The target was the HPr domain of the multiphosphoryl transfer protein from Haemophilus influenzae.

Target sequence: AIEAVFVIKNEQGLHARPSAILVNEVKKYNASVAVQNLDRNSQLVSAKSLMKIVALGVVKGTRLRFVATGEEAQQAIDGIGAVIESGLGE

Starting minibinder: SPENNPPPYILRELAGVDRIAEAFRRMAREQGGLTPRQRRMFERVARIVDAAADRAMREHRRELRRAAQ

Predicted starting complex, target first:
């Protein structure tokens, strides 16, 4: 499995719009991707689910752990990092 | 890219996602987690919401393709 931790920079956290951008990025890859909110000690949930990502309660500064498996696992992690660094459309 | 950045009107179709998520987070906070029944309800709601979001994004991309022709 490929794992990475990214810090969310969005002022209002991962409300619906930035979450949708993240989900759309994840769905580009032939990979199974899970995510958890390390600061809330959440369980891993599918990073392809908008509802579950918004439910993680992510605020500015939250550490998110992503776990990817599958043919394009590394590419998925790299893409996720890039969209988070770019601000998820904000 | 614009095909991955939904416009405000797509977000209106997703109105309520933030409120639904907050309701479940509040229940979990107050109870130290969701009951099994509440977890099953959350999973059902998530499937419905996720399907609606997928449909909204597909329509957005279709509109962009039509505008480009």
């Amino acid at each position: 499995a490929i794992e990475a931790v990214f810090v969310i920079k969005n002022e209002q956290g991962l409300h619906a719009r930035p979450s949708a951008i993240l989900v759309n990025e994840v769905k580009k890859y032939n990979a199974s991707v899970a995510v958890q909110n390390l600061d809330r000690n959440s369980q891993l949930v599918s990073a392809k689910s908008l509802m579950k990502i918004v439910a993680l309660g992510v605020v500015k500064g939250t550490r998110l752990r992503f776990v990817a498996t599958g043919e394009e696992a590394q590419q998925a992690i790299d893409g996720i990092g890039a969209v988070i660094e770019s601000g998820l459309g904000e | 890219s614009p095909e991955n950045n939904p416009p405000p009107y797509i977000l209106r179709e997703l109105a309520g996602v933030d409120r639904i998520a907050e309701a479940f987070r509040r229940m979990a906070r107050e109870q130290g987690g969701l009951t099994p029944r509440q977890r099953r309800m959350f999973e059902r709601v998530a499937r419905i919401v996720d399907a609606a979001a997928d449909r909204a994004m597909r329509e957005h991309r279709r509109e962009l393709r039509r505008a480009a022709q």

All structures and binding effects described here were computational predictions, with no experimental measurement behind them.

The p.Arg47Asp/p.Asp50Met mutant showed far poorer predicted binding than the starting design, which remained the baseline. In the binder's second helix, Asp50 had hydrogen-bonded to target Ser49 and to the backbone of Leu50 and Met51, whereas binder Arg47 had no lasting partner. A methionine side chain cannot reproduce those bonds, a plausible cause, but the mutant could not be placed reliably on the target.

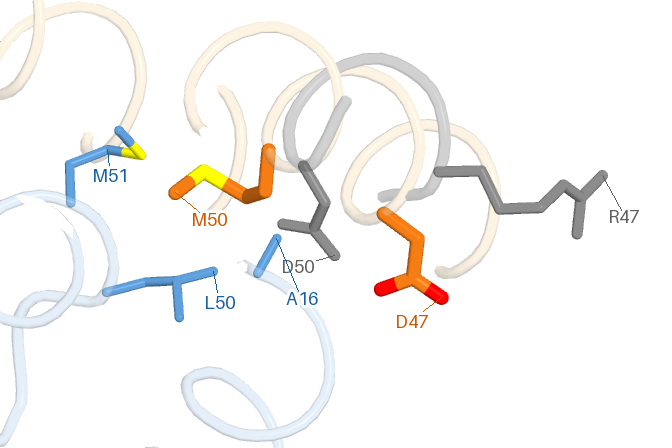
The p.Arg47Asp/p.Asp50Met sites, with the old binder overlaid on the new pose, old side chains in gray, new ones in orange, and target Ala16, Leu50 and Met51 in blue. Only one of the repeated predictions is pictured each time, with dashes for its possible hydrogen bonds; a bond that most other predictions lack is treated as absent in the text.

For p.Arg25Met, binding was expected to be on par with the baseline's, and the replacement was not adopted. In the binder's first helix, Arg25 had hydrogen-bonded to the backbone of target Val54 and rested against Gly57, but lay near the target's likewise positive Arg40. Methionine leaned on target Ala55 instead. Relief from repulsion may have offset the lost bond.

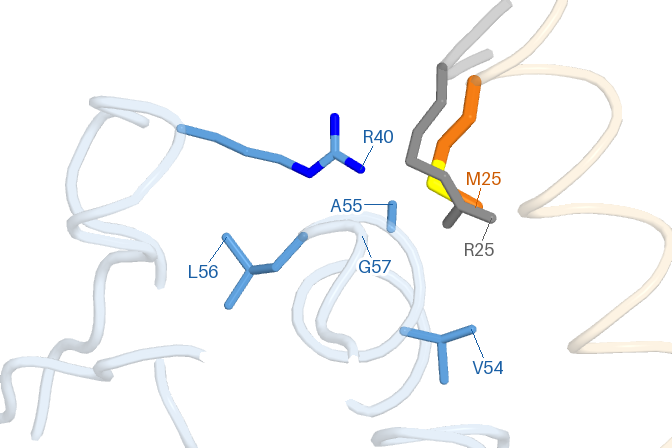
The p.Arg25Met site with target Arg40, Val54, Ala55 and Gly57.

The prediction for p.Tyr9Arg/p.Asp50Met amounted to a large setback, leaving the baseline unchanged. Tyr9, in the binder's first helix, had made no persistent contact, and again no trustworthy binding arrangement emerged. Since p.Asp50Met had now fared badly alongside different companions, loss of the aspartate's hydrogen bonds became the likelier explanation.

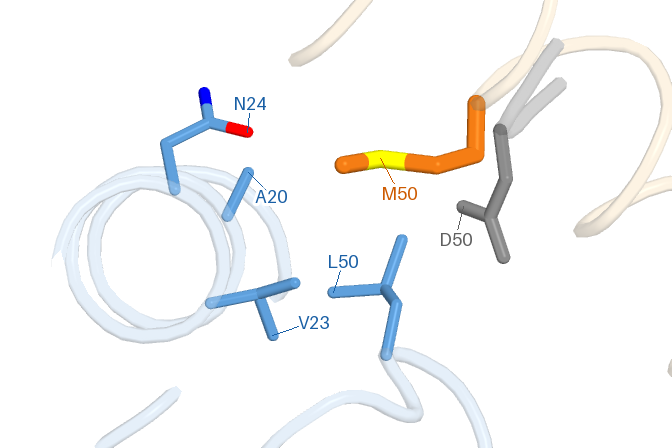
The p.Asp50Met site, old binder overlaid on the new pose, with target Ala20, Val23, Asn24 and Leu50.

Placed in the baseline, p.Asn4Phe and p.Arg25Met shifted predicted binding favorably, and both were carried forward. Asn4, in the binder's N-terminal loop, had only grazed target Ile21, Asn24 and Lys28. Phenylalanine settled against target Arg17 and Ile21 and hydrogen-bonded to Arg17 through its own backbone, while binder Met25 again met target Ala55. Because p.Arg25Met alone had been neutral, the gain pointed to Phe4, whose ring presumably covered nonpolar surface better than a small amide.

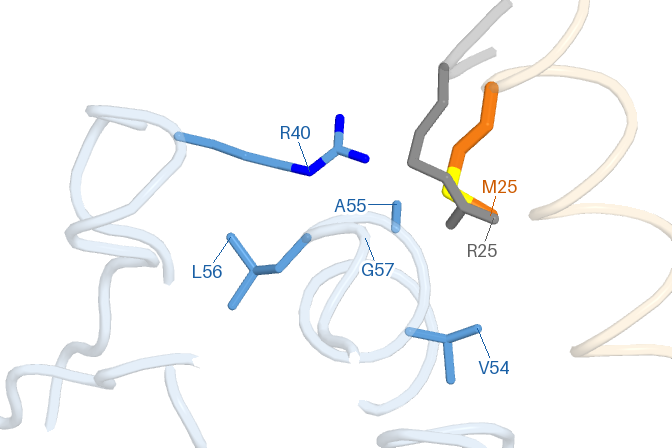
The p.Arg25Met site in this double mutant, with target Arg40, Val54, Ala55 and Gly57.

The p.Pro6Gln/p.Ala21Asp mutant showed much poorer modelled binding and was discarded. Binder Pro6 had brushed target Arg17, and glutamine found no regular partner. In the first helix, binder Ala21 had fitted against target Val54, while aspartate lay against Met51, Val54 and Ala55. Pressing a carboxylate into that hydrophobic patch probably cost hydration without compensation, although the loop replacement could also have contributed.

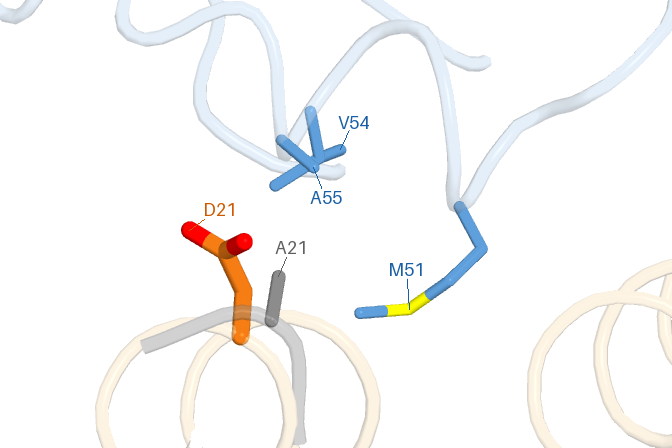
The p.Ala21Asp site with target Met51, Val54 and Ala55.

For p.Phe4Glu/p.Ala46Leu, binding was expected to be far weaker than the baseline's, so neither replacement was kept. Glutamate removed the binder ring that had covered target Arg17 and Ile21, and leucine added bulk where second-helix Ala46 had met target Met51. Lost packing and crowding were both possible, but the mutant's position was too uncertain to decide between them.

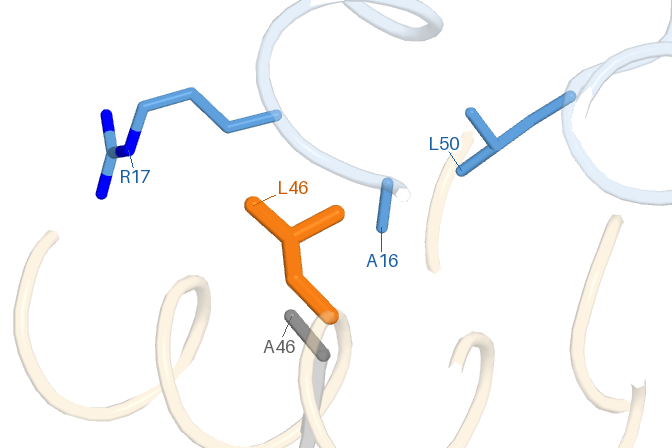
The p.Ala46Leu site, old binder overlaid on the new pose, with target Ala16, Arg17 and Leu50.

The computed verdict on p.Ala28Asp/p.Ala53Phe was an improvement, and this mutant became the baseline. Ala53, in the binder's second helix, had scarcely reached target Leu50, whereas phenylalanine lay against both Ala20 and Leu50. Binder position 28, in the first helix, had no sustained target contact before or after. Filling hydrophobic space with the ring was thus the likelier source of the gain, though it was not tested alone.

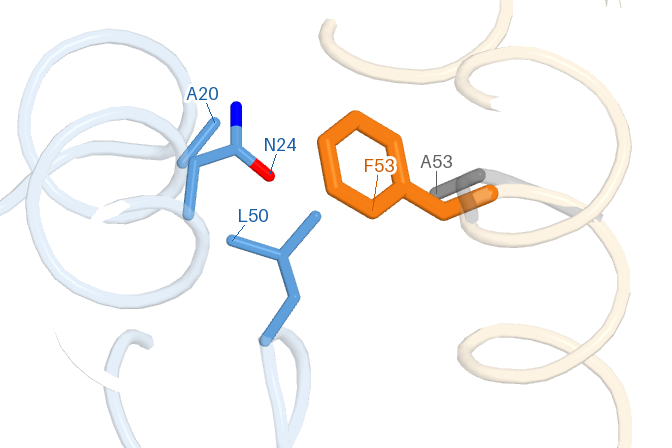
The p.Ala53Phe site with target Ala20, Asn24 and Leu50.

Introducing p.Pro7Asn left predicted binding about where it was, and the baseline kept its proline. Neither residue at this binder loop position engaged the target consistently, which suggested that proline's rigidity mattered little there.

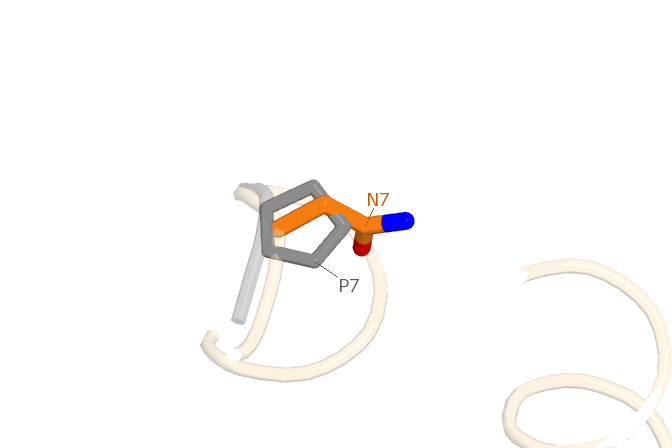
The p.Pro7Asn site, with no target residue near enough to draw.

The p.Phe4Trp/p.Leu14Gln mutant showed poorer predicted binding and was set aside. Tryptophan retained contact with target Ile21 and reached Ser86, Leu88 and Gly89, but lost the backbone hydrogen bond to Arg17. In the binder's first helix, Leu14 had nestled against target Ala16 and Arg17, which the polar glutamine only skimmed. Binder Val17 also lost target Leu50 and Val54. The larger ring's reach apparently did not make up for these losses.

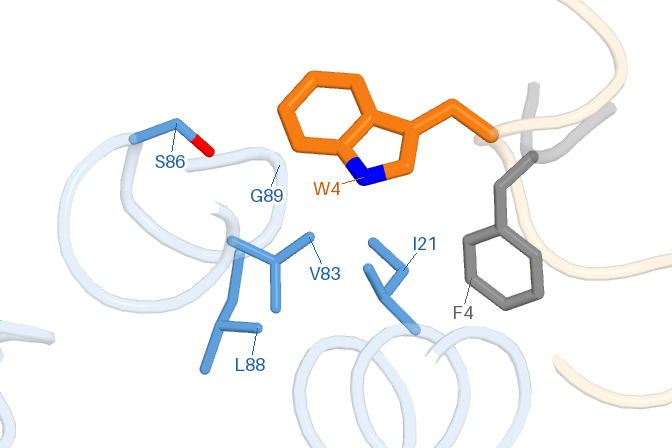
The p.Phe4Trp site, old binder overlaid on the new pose, with target Ile21, Ser86, Leu88 and Gly89.

For p.Met25Arg/p.Asp54Glu, expected binding was level with that of the baseline, which was retained. The restored binder arginine traded contact with target Ala55 for its earlier hydrogen bond to the Val54 backbone. In the second helix, binder Glu54 preserved aspartate's salt bridge to target Lys27, suggesting that either length of acidic side chain could serve.

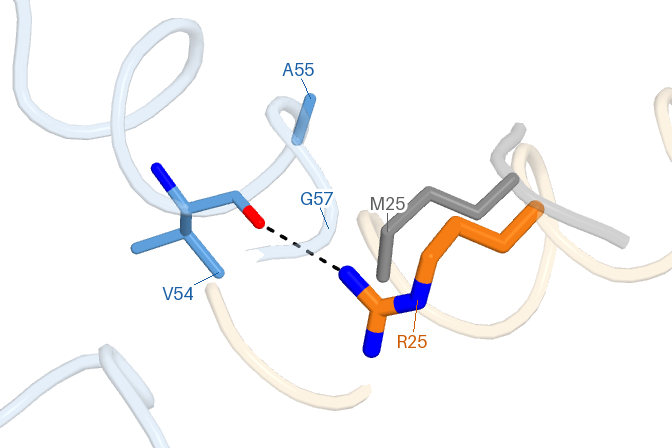
The p.Met25Arg site with target Val54, Ala55 and Gly57.

The modelled result for p.Phe42Gln/p.Ala46Tyr was a setback, and the baseline stood. In the binder's second helix, Phe42 had covered target Met51, Lys52 and Ala55, and glutamine held none of them. Tyrosine touched target Met51 and Ala55, where alanine had touched Met51 and Lys52. Binder Phe4 also moved off target Ile21. A ring one turn along seemed a poor substitute for Phe42, though its own bulk might have disturbed the fit.

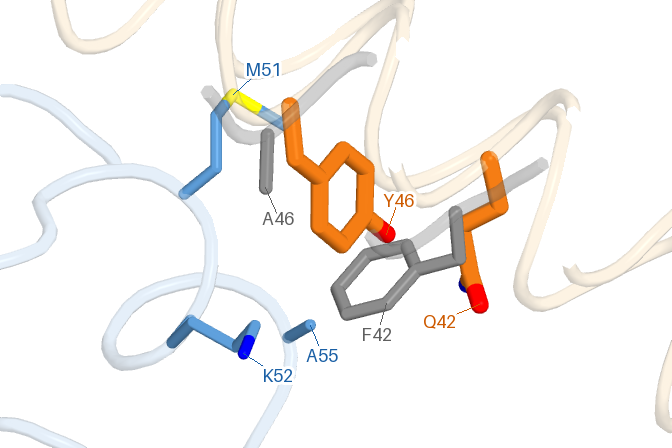
The p.Phe42Gln/p.Ala46Tyr sites with target Met51, Lys52 and Ala55.

Placed in the baseline, p.Ile20Val and p.Asp50Asn shifted predicted binding sharply for the worse and were dropped. In the binder's first helix, valine kept isoleucine's contact with target Met51. Asparagine, however, gave up the bonds to target Ser49, Leu50 and Met51, bonding instead to Lys27 and the Lys48 backbone. Since asparagine nearly matches aspartate in size, the site probably favored a carboxylate, whose oxygens can both accept hydrogen bonds from hydroxyl and backbone NH groups.

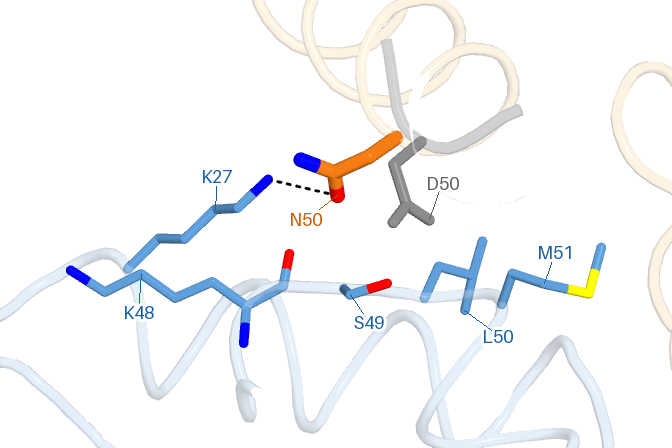
The p.Asp50Asn site with target Lys27, Lys48, Ser49, Leu50 and Met51.

The p.Asp50His/p.Phe53Met mutant showed far poorer computed binding and was not retained. Binder Met53 still reached target Ala20 and Leu50, as phenylalanine had. Histidine abandoned aspartate's partners to lie against target Lys48 and hydrogen-bond to its backbone. This again implicated the loss of binder Asp50, without excluding a cost from removing the Phe53 ring.

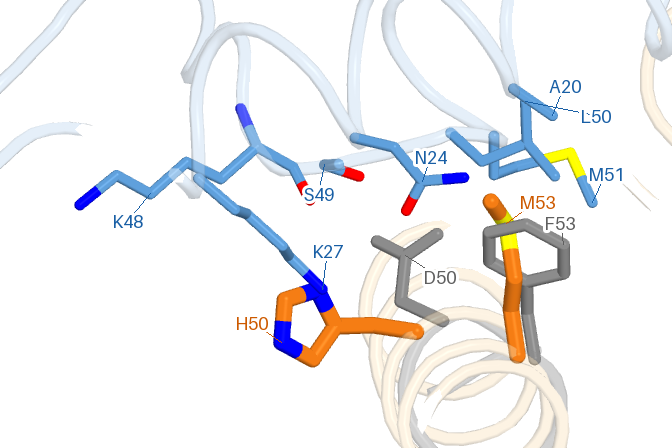
The p.Asp50His/p.Phe53Met sites with target Ala20, Lys48, Ser49, Leu50 and Met51.

For p.Pro6Phe, binding was expected to be slightly stronger than the baseline's, and the replacement was kept. Where proline in the binder's loop had only grazed target Arg17, phenylalanine spread across Arg17, Ala20 and Ile21. Binder Phe4 also gained target Gly89, and binder Leu14 gained target Ala20. Broader nonpolar coverage of this target helix plausibly explained the small benefit.

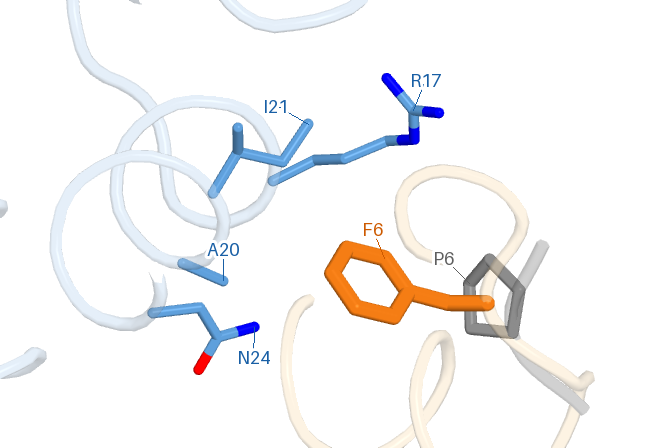
The p.Pro6Phe site with target Arg17, Ala20, Ile21 and Asn24.

That mutant was the best design overall, with far better predicted binding than the start. It carried p.Asn4Phe, p.Pro6Phe, p.Arg25Met, p.Ala28Asp and p.Ala53Phe.

Final minibinder: SPEFNFPPYILRELAGVDRIAEAFMRMDREQGGLTPRQRRMFERVARIVDAAFDRAMREHRRELRRAAQ

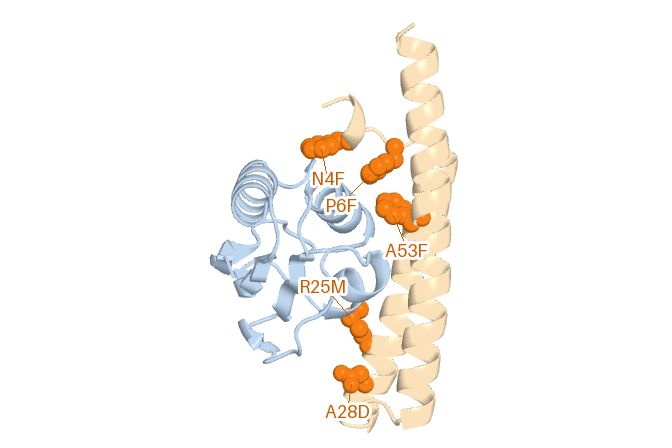
The whole final complex, with the target in pale blue, the binder in pale orange and side chains differing from the start as orange spheres.

Above all, the predictions favored keeping binder Asp50 bonded to target Ser49 and the Leu50 and Met51 backbone. Around that polar anchor they favored hydrophobic coverage: binder Phe4 and, more modestly, Phe6 near target Arg17 and Ile21, and binder Phe53 against target Ala20 and Leu50. They also supported retaining binder Leu14 beside target Ala16, and binder Phe42 and the small Ala21 and Ala46 against the target helix from Met51 to Ala55. Binder position 54 accepted either acid opposite target Lys27, and position 25 accepted arginine or methionine. The binder changes to avoid, all inferred from double mutants, were losing the carboxylate at 50, placing an acid at 4 or 21, making 14 or 42 polar, and enlarging 46.